# Interface edits in a minibinder against ribosomal protein bS16

The target is the bacterial small ribosomal subunit protein bS16.

Target sequence: MMLAIRLMRMGAKKRPSYRIVVKEKLSKRDGACLENLGFYNPTRNPAELRLDGERAQYWLERGAQPTETVRRLIKVNQKTQAHEATDAAAADETITPASA

Starting binder sequence: GEEEEERLFMEIMREFFEIAADSLEEGIRYYRRVIERFNLSDEQIEFFQFNIEVVREVKESGEGPAGEEEEEEEENQ

This is the structural model for those sequences.
């Protein structure tokens, strides 16, 4: 059994939204969705990303394979959370090295 | 002003998604026209490029309607 974390197109053509889901990698047309980890709405201002980092980490540890775009969304979500966490203390570890 | 620039960029992104839903190639052509016409920041360009990849990946994964549309009218039954 191979699992993937991938985007699933929702919404209308003019207002796309994407669910971030854990699915079997079989790529069936409607394959079973094991869990909804969140969503990505790129047409919001700012773009809206909601991702349950704890659940994503759980599935990653179980060998789920994120797609390239999902991998980047997970990284963005981690940076956002680290930025907010470091907002009260030292901020140089996460923000500065990545902005080169 | 900067509020107008951000609003314009979001309108551009909405247009991209509408075009790319039908054809990623047309969406990419739209992107090229936008970067030639507007002074997008590096962040806006990266965001735009990322979303091109989102559309591409979803279409290649078969989560889009491409497979159903290629069934060539079985929906008429």
């Amino acid at each position: 059994m191979m699992l993937a974390i991938r985007l699933m197109r929702m919404g209308a053509k003019k207002r796309p939204s994407y669910r971030i889901v854990v699915k079997e990698k079989l790529s069936k047309r409607d394959g079973a969705c094991l869990e909804n980890l969140g969503f990505y709405n790129p047409t919001r201002n700012p773009a809206e990303l909601r991702l349950d980092g704890e659940r994503a980490q759980y599935w990653l540890e179980r060998g789920a394979q994120p797609t390239e775009t999902v991998r980047r969304l997970i990284k963005v979500n981690q940076k956002t959370q680290a930025h907010e966490a470091t907002d009260a203390a030292a901020a140089d570890e996460t923000i500065t090295p990545a902005s080169a | 002003g900067e509020e107008e620039e951000e609003r314009l960029f979001m309108e551009i992104m909405r247009e991209f998604f509408e075009i790319a839903a039908d054809s990623l190639e047309e969406g990419i052509r739209y992107y090229r026209r936008v970067i030639e016409r507007f002074n997008l920041s590096d962040e806006q360009i990266e965001f735009f490029q990322f979303n091109i990849e989102v559309v591409r990946e979803v279409k290649e994964s078969g989560e889009g309607p491409a497979g159903e549309e290629e069934e060539e009218e079985e929906e008429n039954q």

All structures and binding outcomes described here are computational predictions, not experimental measurements.

## 1. Mutant E6L+F47R+N51E

The predicted effect of E6L+F47R+N51E is neutral, and the starting design remains the running best. Binder F47 rests against target A47, whereas R47 hydrogen-bonds to the backbone of target P42. Binder E51 keeps the asparagine's hydrogen bond to target Y40 and also lies against Y40 and P42, while binder L6 grazes target N45. The binder shifts on the target, apparently exchanging one set of contacts for a comparable one.

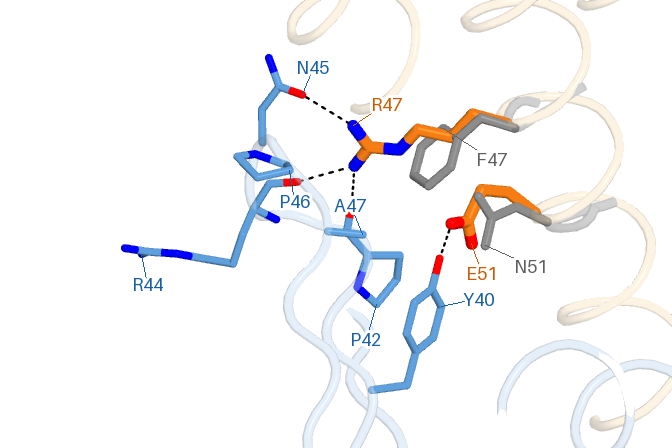
F47R and N51E near target Y40, P42 and A47, with old side chains in gray, new ones in orange and target residues in blue. These views use one predicted model apiece and draw its polar contacts as dashes; the text follows the consensus of the predictions, so the two can differ.

## 2. Mutant V58T

V58T is expected to bind about as well as the running best and is not kept. Threonine has nearly the shape of valine and sits against the same target residues, L7 and Y18. Nearby, binder E57 gains a hydrogen bond to the backbone of target L7 but loses its packing against T69, changes that may offset each other.

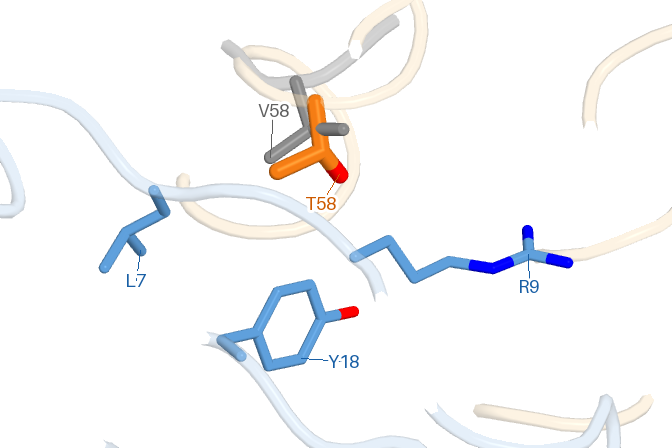
V58T beside target L7, R9 and Y18.

## 3. Mutant R37E+N51Q+N76E

R37E+N51Q+N76E leaves predicted binding essentially unchanged, so the running best stands. The longer amide of binder Q51 preserves the hydrogen bond to target Y40 and reaches P42, while binder E63 loses its salt bridge to target R6. Binder positions 37 and 76 make no lasting contact before or after the edits.

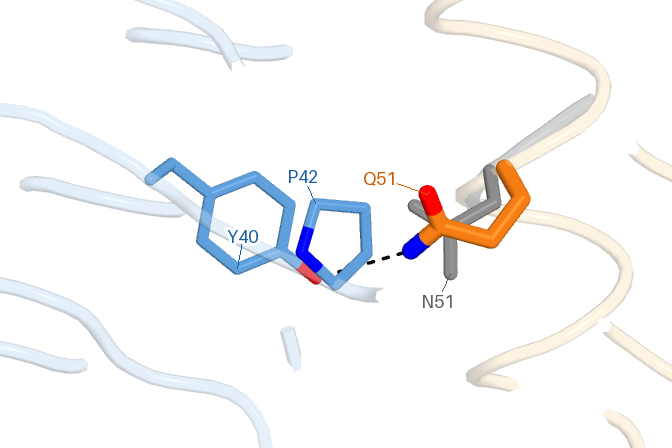
N51Q beside target Y40 and P42.

## 4. Mutant E6A+L24I+R32N

For E6A+L24I+R32N the predicted effect is neutral, and the edits are dropped. Binder A6 only brushes target N45, and binder positions 24 and 32 stay out of the interface. None of the replaced residues holds a stable contact, which probably explains the tolerance.

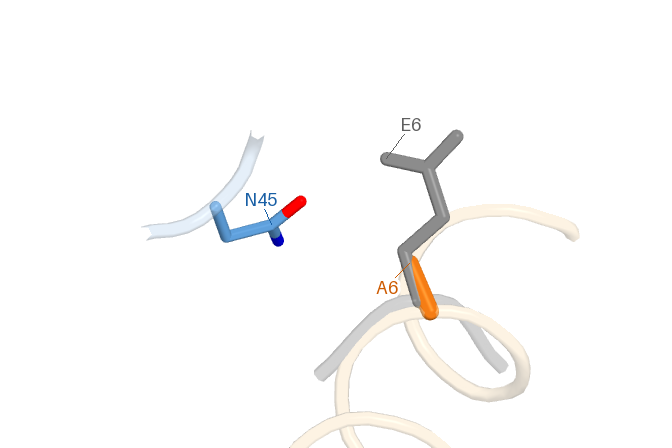
E6A near target N45.

## 5. Mutant F17V+V54Y+S61D

F17V+V54Y+S61D is expected to be a far weaker binder and is discarded. The mutant cannot be placed reliably on the target, so only the old contacts offer clues. In the running best, binder F17 covers target P16, P42 and T43, binder V54 nestles among target L7, Y18 and T69, and binder S61 has a backbone-mediated hydrogen bond with target R6. Shrinking F17 may leave nonpolar surface uncovered, and tyrosine may overfill the space at position 54, but the edits' contributions cannot be separated.

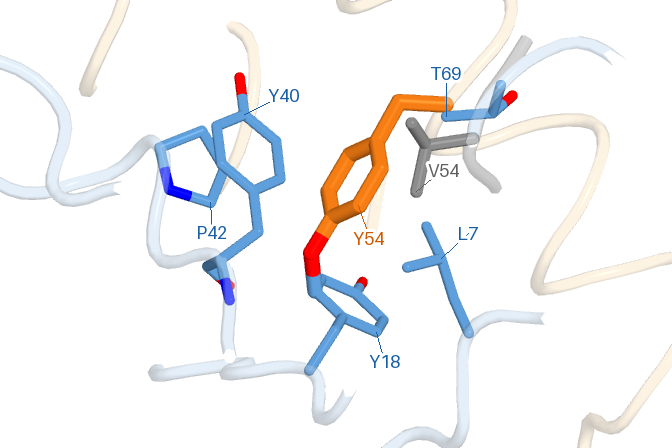
V54Y among target L7, Y18, Y40, P42 and T69.

## 6. Mutant E18Q+E57L+V58I

The predicted effect of E18Q+E57L+V58I is strongly negative, and the running best is retained. No dependable complex emerges. Before the edits, binder E57 hydrogen-bonds to target T67 and T69, including the T69 backbone. A leucine side chain cannot make these bonds, so their loss is a plausible cause. Isoleucine at binder position 58 could also crowd target L7 and Y18, whereas binder E18 has only a glancing contact with target K14 to lose.

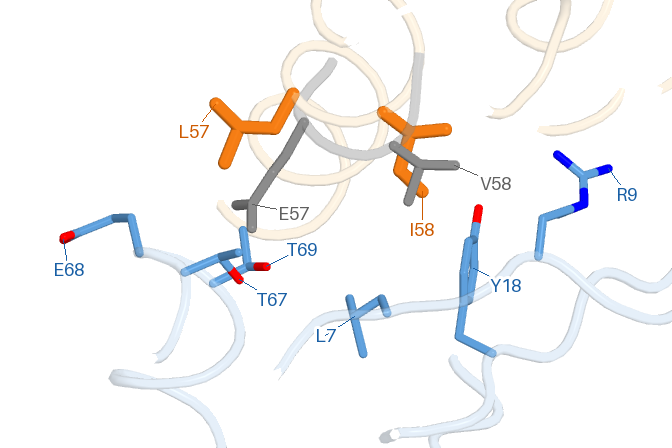
E57L and V58I laid onto the earlier design's pose, near target L7, Y18, T67 and T69.

## 7. Mutant Q44N+Q49R+N76E

With Q44N+Q49R+N76E, predicted binding stays level, and nothing is carried forward. None of these binder positions engages the target consistently in either design. Binder E57 loses its packing against target T67, at no apparent cost.

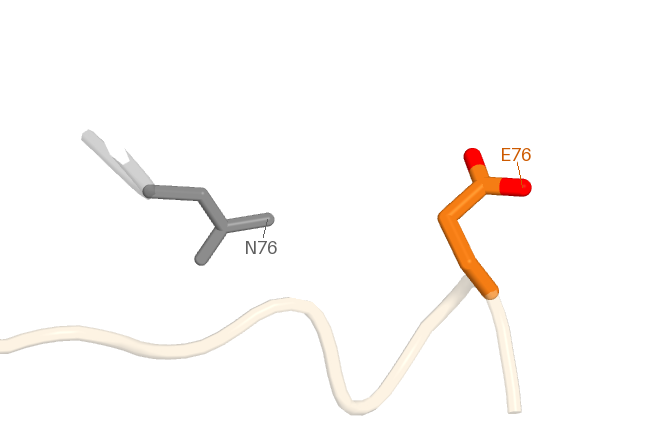
N76E, with the old binder laid onto the new pose and no target residue close enough to draw.

## 8. Mutant M10Y+R14E+V58A

M10Y+R14E+V58A is expected to be neither a stronger nor a weaker binder and is set aside. In a shifted pose, binder Y10 keeps the methionine's contact with target N45 and adds R44, and binder E14 comes to rest against target T43. The small binder A58 retains target Y18 but no longer reaches L7, and binder E63 loses its salt bridges to target R6 and K23. Gains along the binder's first helix may balance these losses.

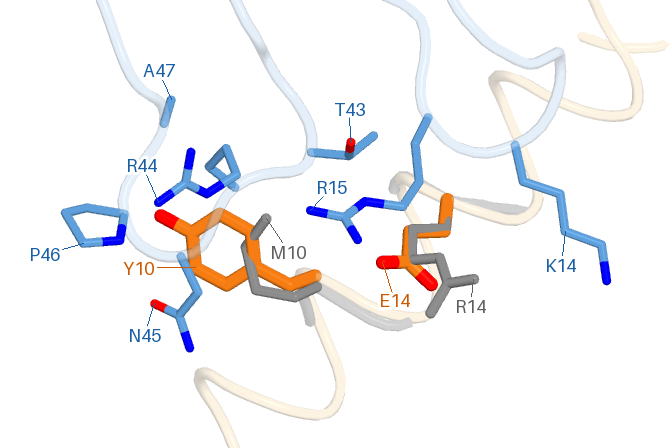
M10Y and R14E near target T43, R44 and N45.

## 9. Mutant D22L+N51D+E53Y

D22L+N51D+E53Y has a strongly negative predicted effect and is rejected. Its position on the target is uncertain. Leucine cannot preserve the salt bridge from binder D22 to target K13, and tyrosine adds bulk where binder E53 just skims target T69. N51D may disturb the hydrogen bond to target Y40, although charge alone is an unlikely explanation, since mutant 1 tolerates glutamate there. Any of these edits could contribute.

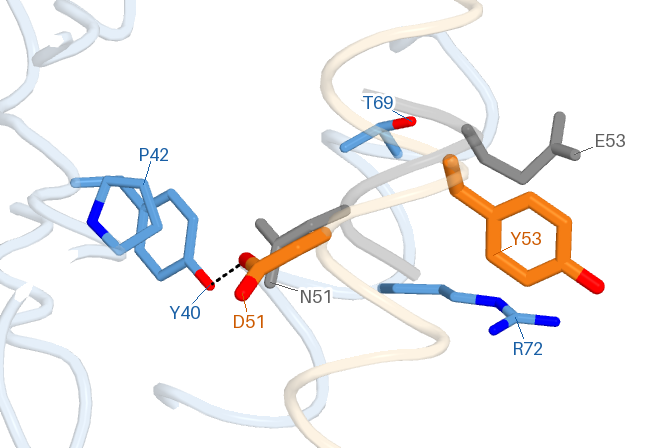
N51D and E53Y near target Y40, P42, T69 and R72.

## 10. Mutant M10E+E53L+V54F

M10E+E53L+V54F is expected to be a weaker binder, leaving the running best in place. The modelled complex is too uncertain to yield new contacts. As in mutant 5, an aromatic ring replaces binder V54, which suggests that target L7, Y18 and T69 leave room only for a compact side chain. Disturbing the contact of binder M10 with target N45, or removing the charge of binder E53, could also matter.

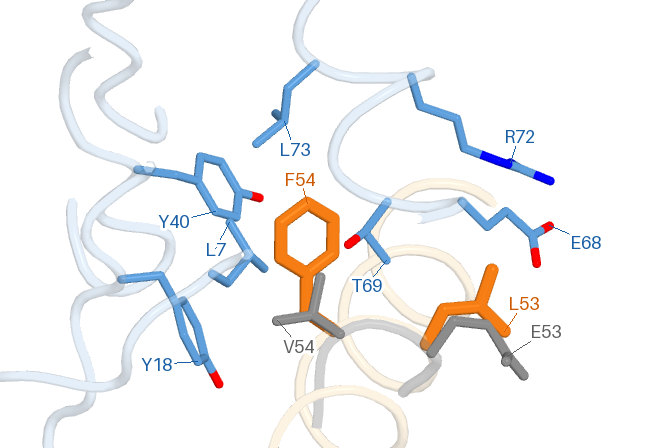
V54F and E53L near target L7, Y18, T69 and R72.

## 11. Mutant E36R+G64D+E70D

The predicted effect of E36R+G64D+E70D is positive, and this mutant becomes the running best. Binder D64 makes marginal contact with target R9, where glycine had no stable partner, while binder positions 36 and 70 remain unengaged. Binder F17 gains contact with target Y18, and binder E57 loses its packing against target T67. An added carboxylate may suit this basic part of the target, but the contact is faint and the gain cannot be assigned to a single edit.

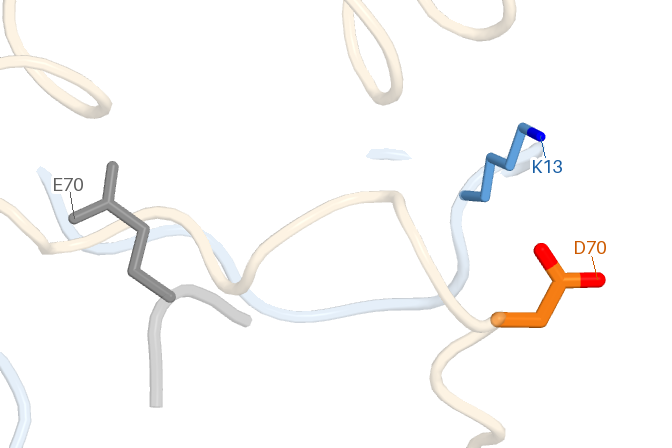
E70D and target K13, with the old binder laid onto the new pose.

## 12. Mutant G1S+R14Y+G67A

G1S+R14Y+G67A is expected to be a stronger binder, and all three edits join the running best. Binder R14 only grazes target K14 and T43, whereas Y14 settles against T43 and removes a positive charge from beside the lysine. Binder S1 and A67 have no persistent contacts, although alanine may steady the fourth helix better than glycine. Binder E57 regains its packing against target T67, and binder F17 loses target Y18.

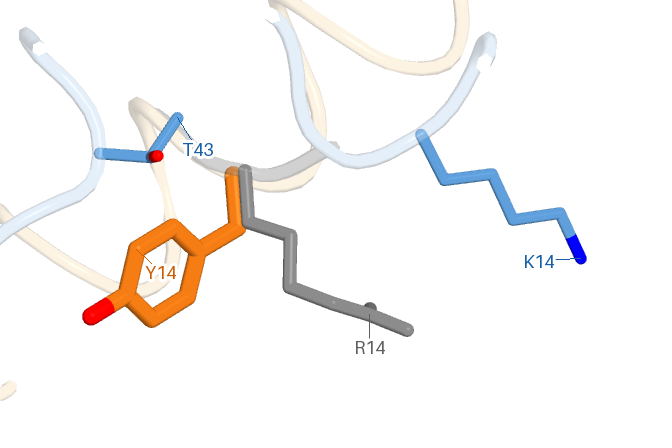
R14Y beside target K14 and T43.

## 13. Mutant Y14R+E25K+R37E

Y14R+E25K+R37E is neutral in its predicted effect and is not adopted. Arginine at binder position 14 returns to light contact with target K14 and T43, and binder positions 25 and 37 stay outside the interface. The contacts elsewhere also revert, with binder F17 regaining target Y18 and binder E57 losing its packing against target T67. Because tyrosine can be removed here without evident cost, it is doubtful that it alone explains the gain in mutant 12.

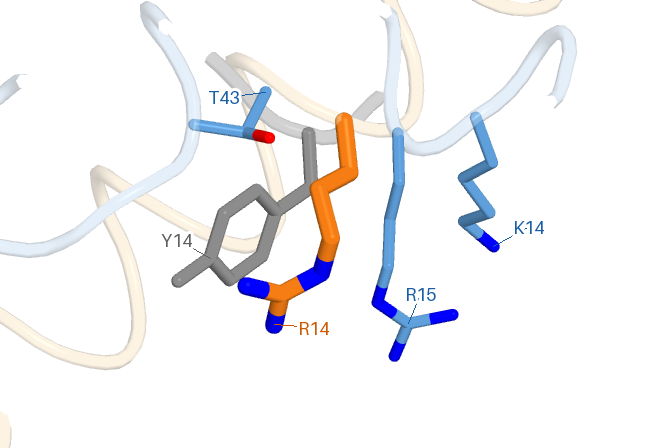
Y14R beside target K14, R15 and T43.

## 14. Mutant V58T

On the present running best, V58T has a positive predicted effect and is carried forward. Binder T58 lies against target L7 and Y18 just as valine does, so the contacts do not explain the gain. The same edit is neutral in mutant 2, which suggests that its value depends on the edits adopted since.

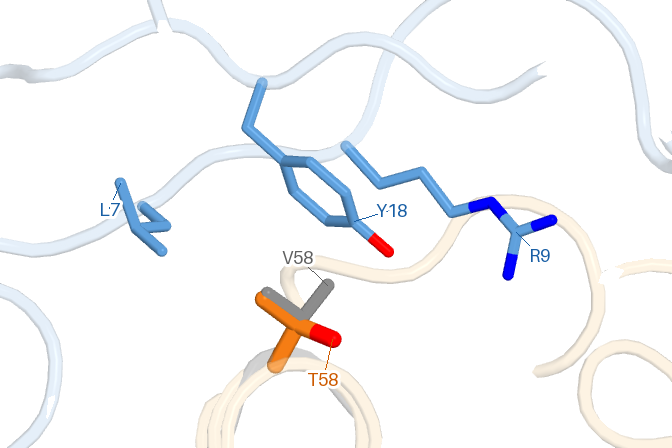
V58T with target L7, R9 and Y18.

## 15. Mutant E53D+T58V+E63D

A weaker binder is expected from E53D+T58V+E63D, so the running best is unchanged. Like the glutamate it replaces, binder D63 forms salt bridges with target R6 and K23, touches M8 and shares a backbone hydrogen bond with R9. However, it loses the packing against target R6 and every interaction with R29, probably because it is shorter. Binder V58 keeps target L7 and Y18 but undoes the favorable edit of mutant 14, and binder D53 only brushes target T69 and R72. Both the shorter reach at position 63 and the reversion are plausible causes.

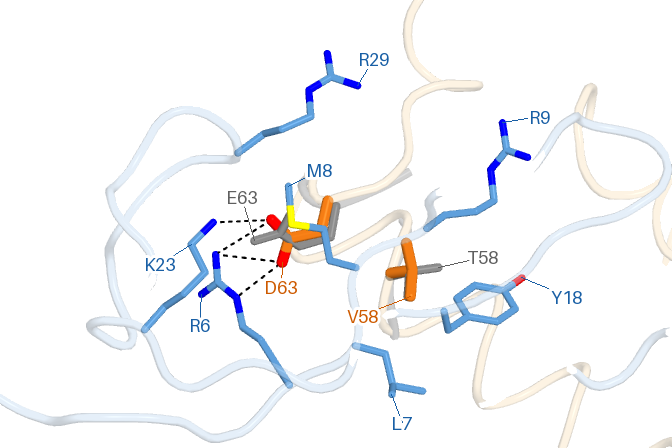
E63D and T58V near target R6, L7, Y18, K23 and R29.

## 16. Mutant R32K

R32K makes no appreciable difference to predicted binding and is not kept. The edit conserves the positive charge at a site on the binder's second helix where neither residue engages the target.

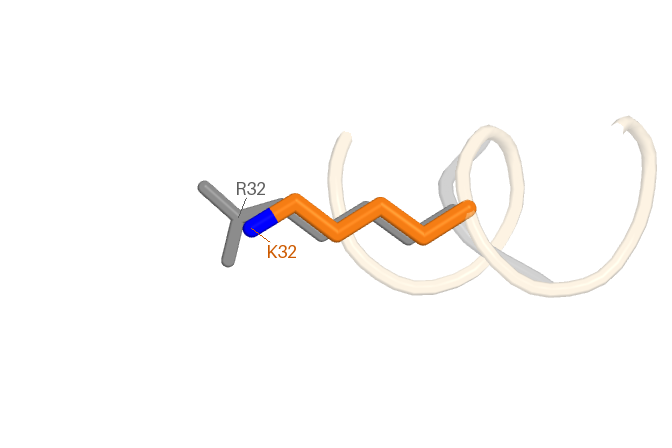
R32K, with no target residue close enough to draw.

## 17. Mutant A66S

The predicted effect of A66S is neutral, and the running best stands. Neither alanine nor serine at this position in the binder's fourth helix holds a lasting contact, so the added hydroxyl appears to find no partner on the target.

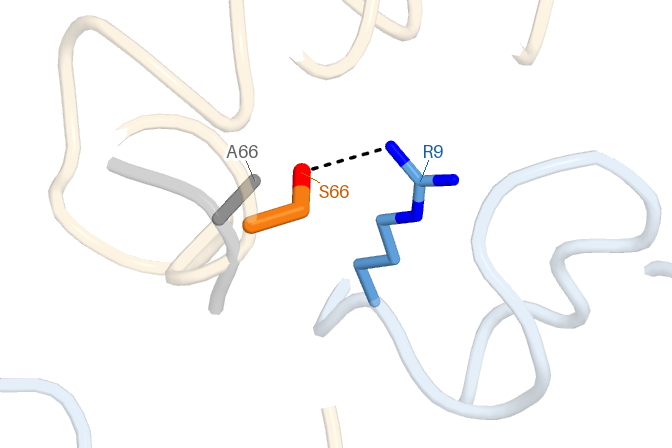
A66S near target R9.

## Overall best design

The best design is mutant 14, which carries G1S+R14Y+E36R+V58T+G64D+G67A+E70D relative to the start. It is expected to be a far stronger binder than the starting design, and its interface is predicted with confidence.

Final binder sequence: SEEEEERLFMEIMYEFFEIAADSLEEGIRYYRRVIRRFNLSDEQIEFFQFNIEVVRETKESGEDPAAEEDEEEEENQ

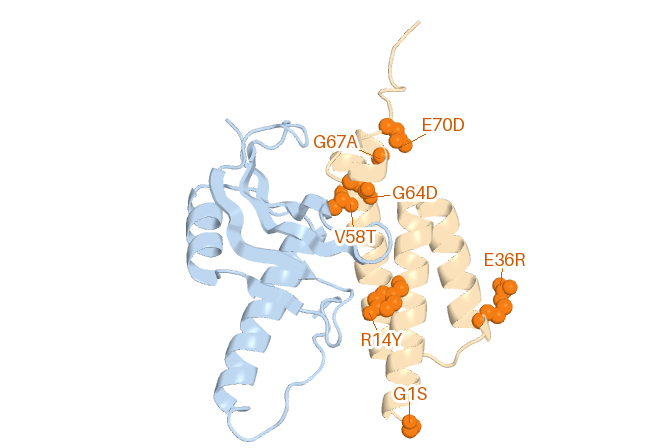
The whole final complex, with the target in pale blue, the binder in pale orange and side chains that differ from the start as orange spheres.

## What the predictions favor against bS16

The predictions favor a largely nonpolar core built from the binder's first and third helices. Aromatic side chains cover the broad patches: binder F17 lies on target P16, P42 and T43, and binder F50, which no mutant tests, lies among target Y40, T69, R72, L73 and P97. Compact side chains suit the surface at target L7 and Y18, with valine at binder position 54 and, in the final background, threonine at 58. Binder M10, Y14 and F47 extend the interface along target P42 to A47, but each can be replaced in a neutral mutant.

Around this core, the favored side chains are polar or acidic. Binder position 51 hydrogen-bonds to target Y40 as asparagine, glutamine or glutamate, and binder E57 bonds to target T67 and T69. Binder D22 pairs with target K13, binder D64 with target R9, and binder E63 with target R6, K23 and R29, where the length of glutamate appears useful.

The edits to avoid are those that plausibly disrupt this arrangement: an aromatic ring at binder position 54, a small residue at 17, leucine in place of the acids at 22 or 57, and a shorter acid at 63. Every mutant that replaces binder E53 is also predicted to be weaker. Each of these cautions is inferred from combined edits, not from an isolated one. Edits away from the interface mostly appear to matter little, and a neutral interface edit can be worth retesting once other positions have changed.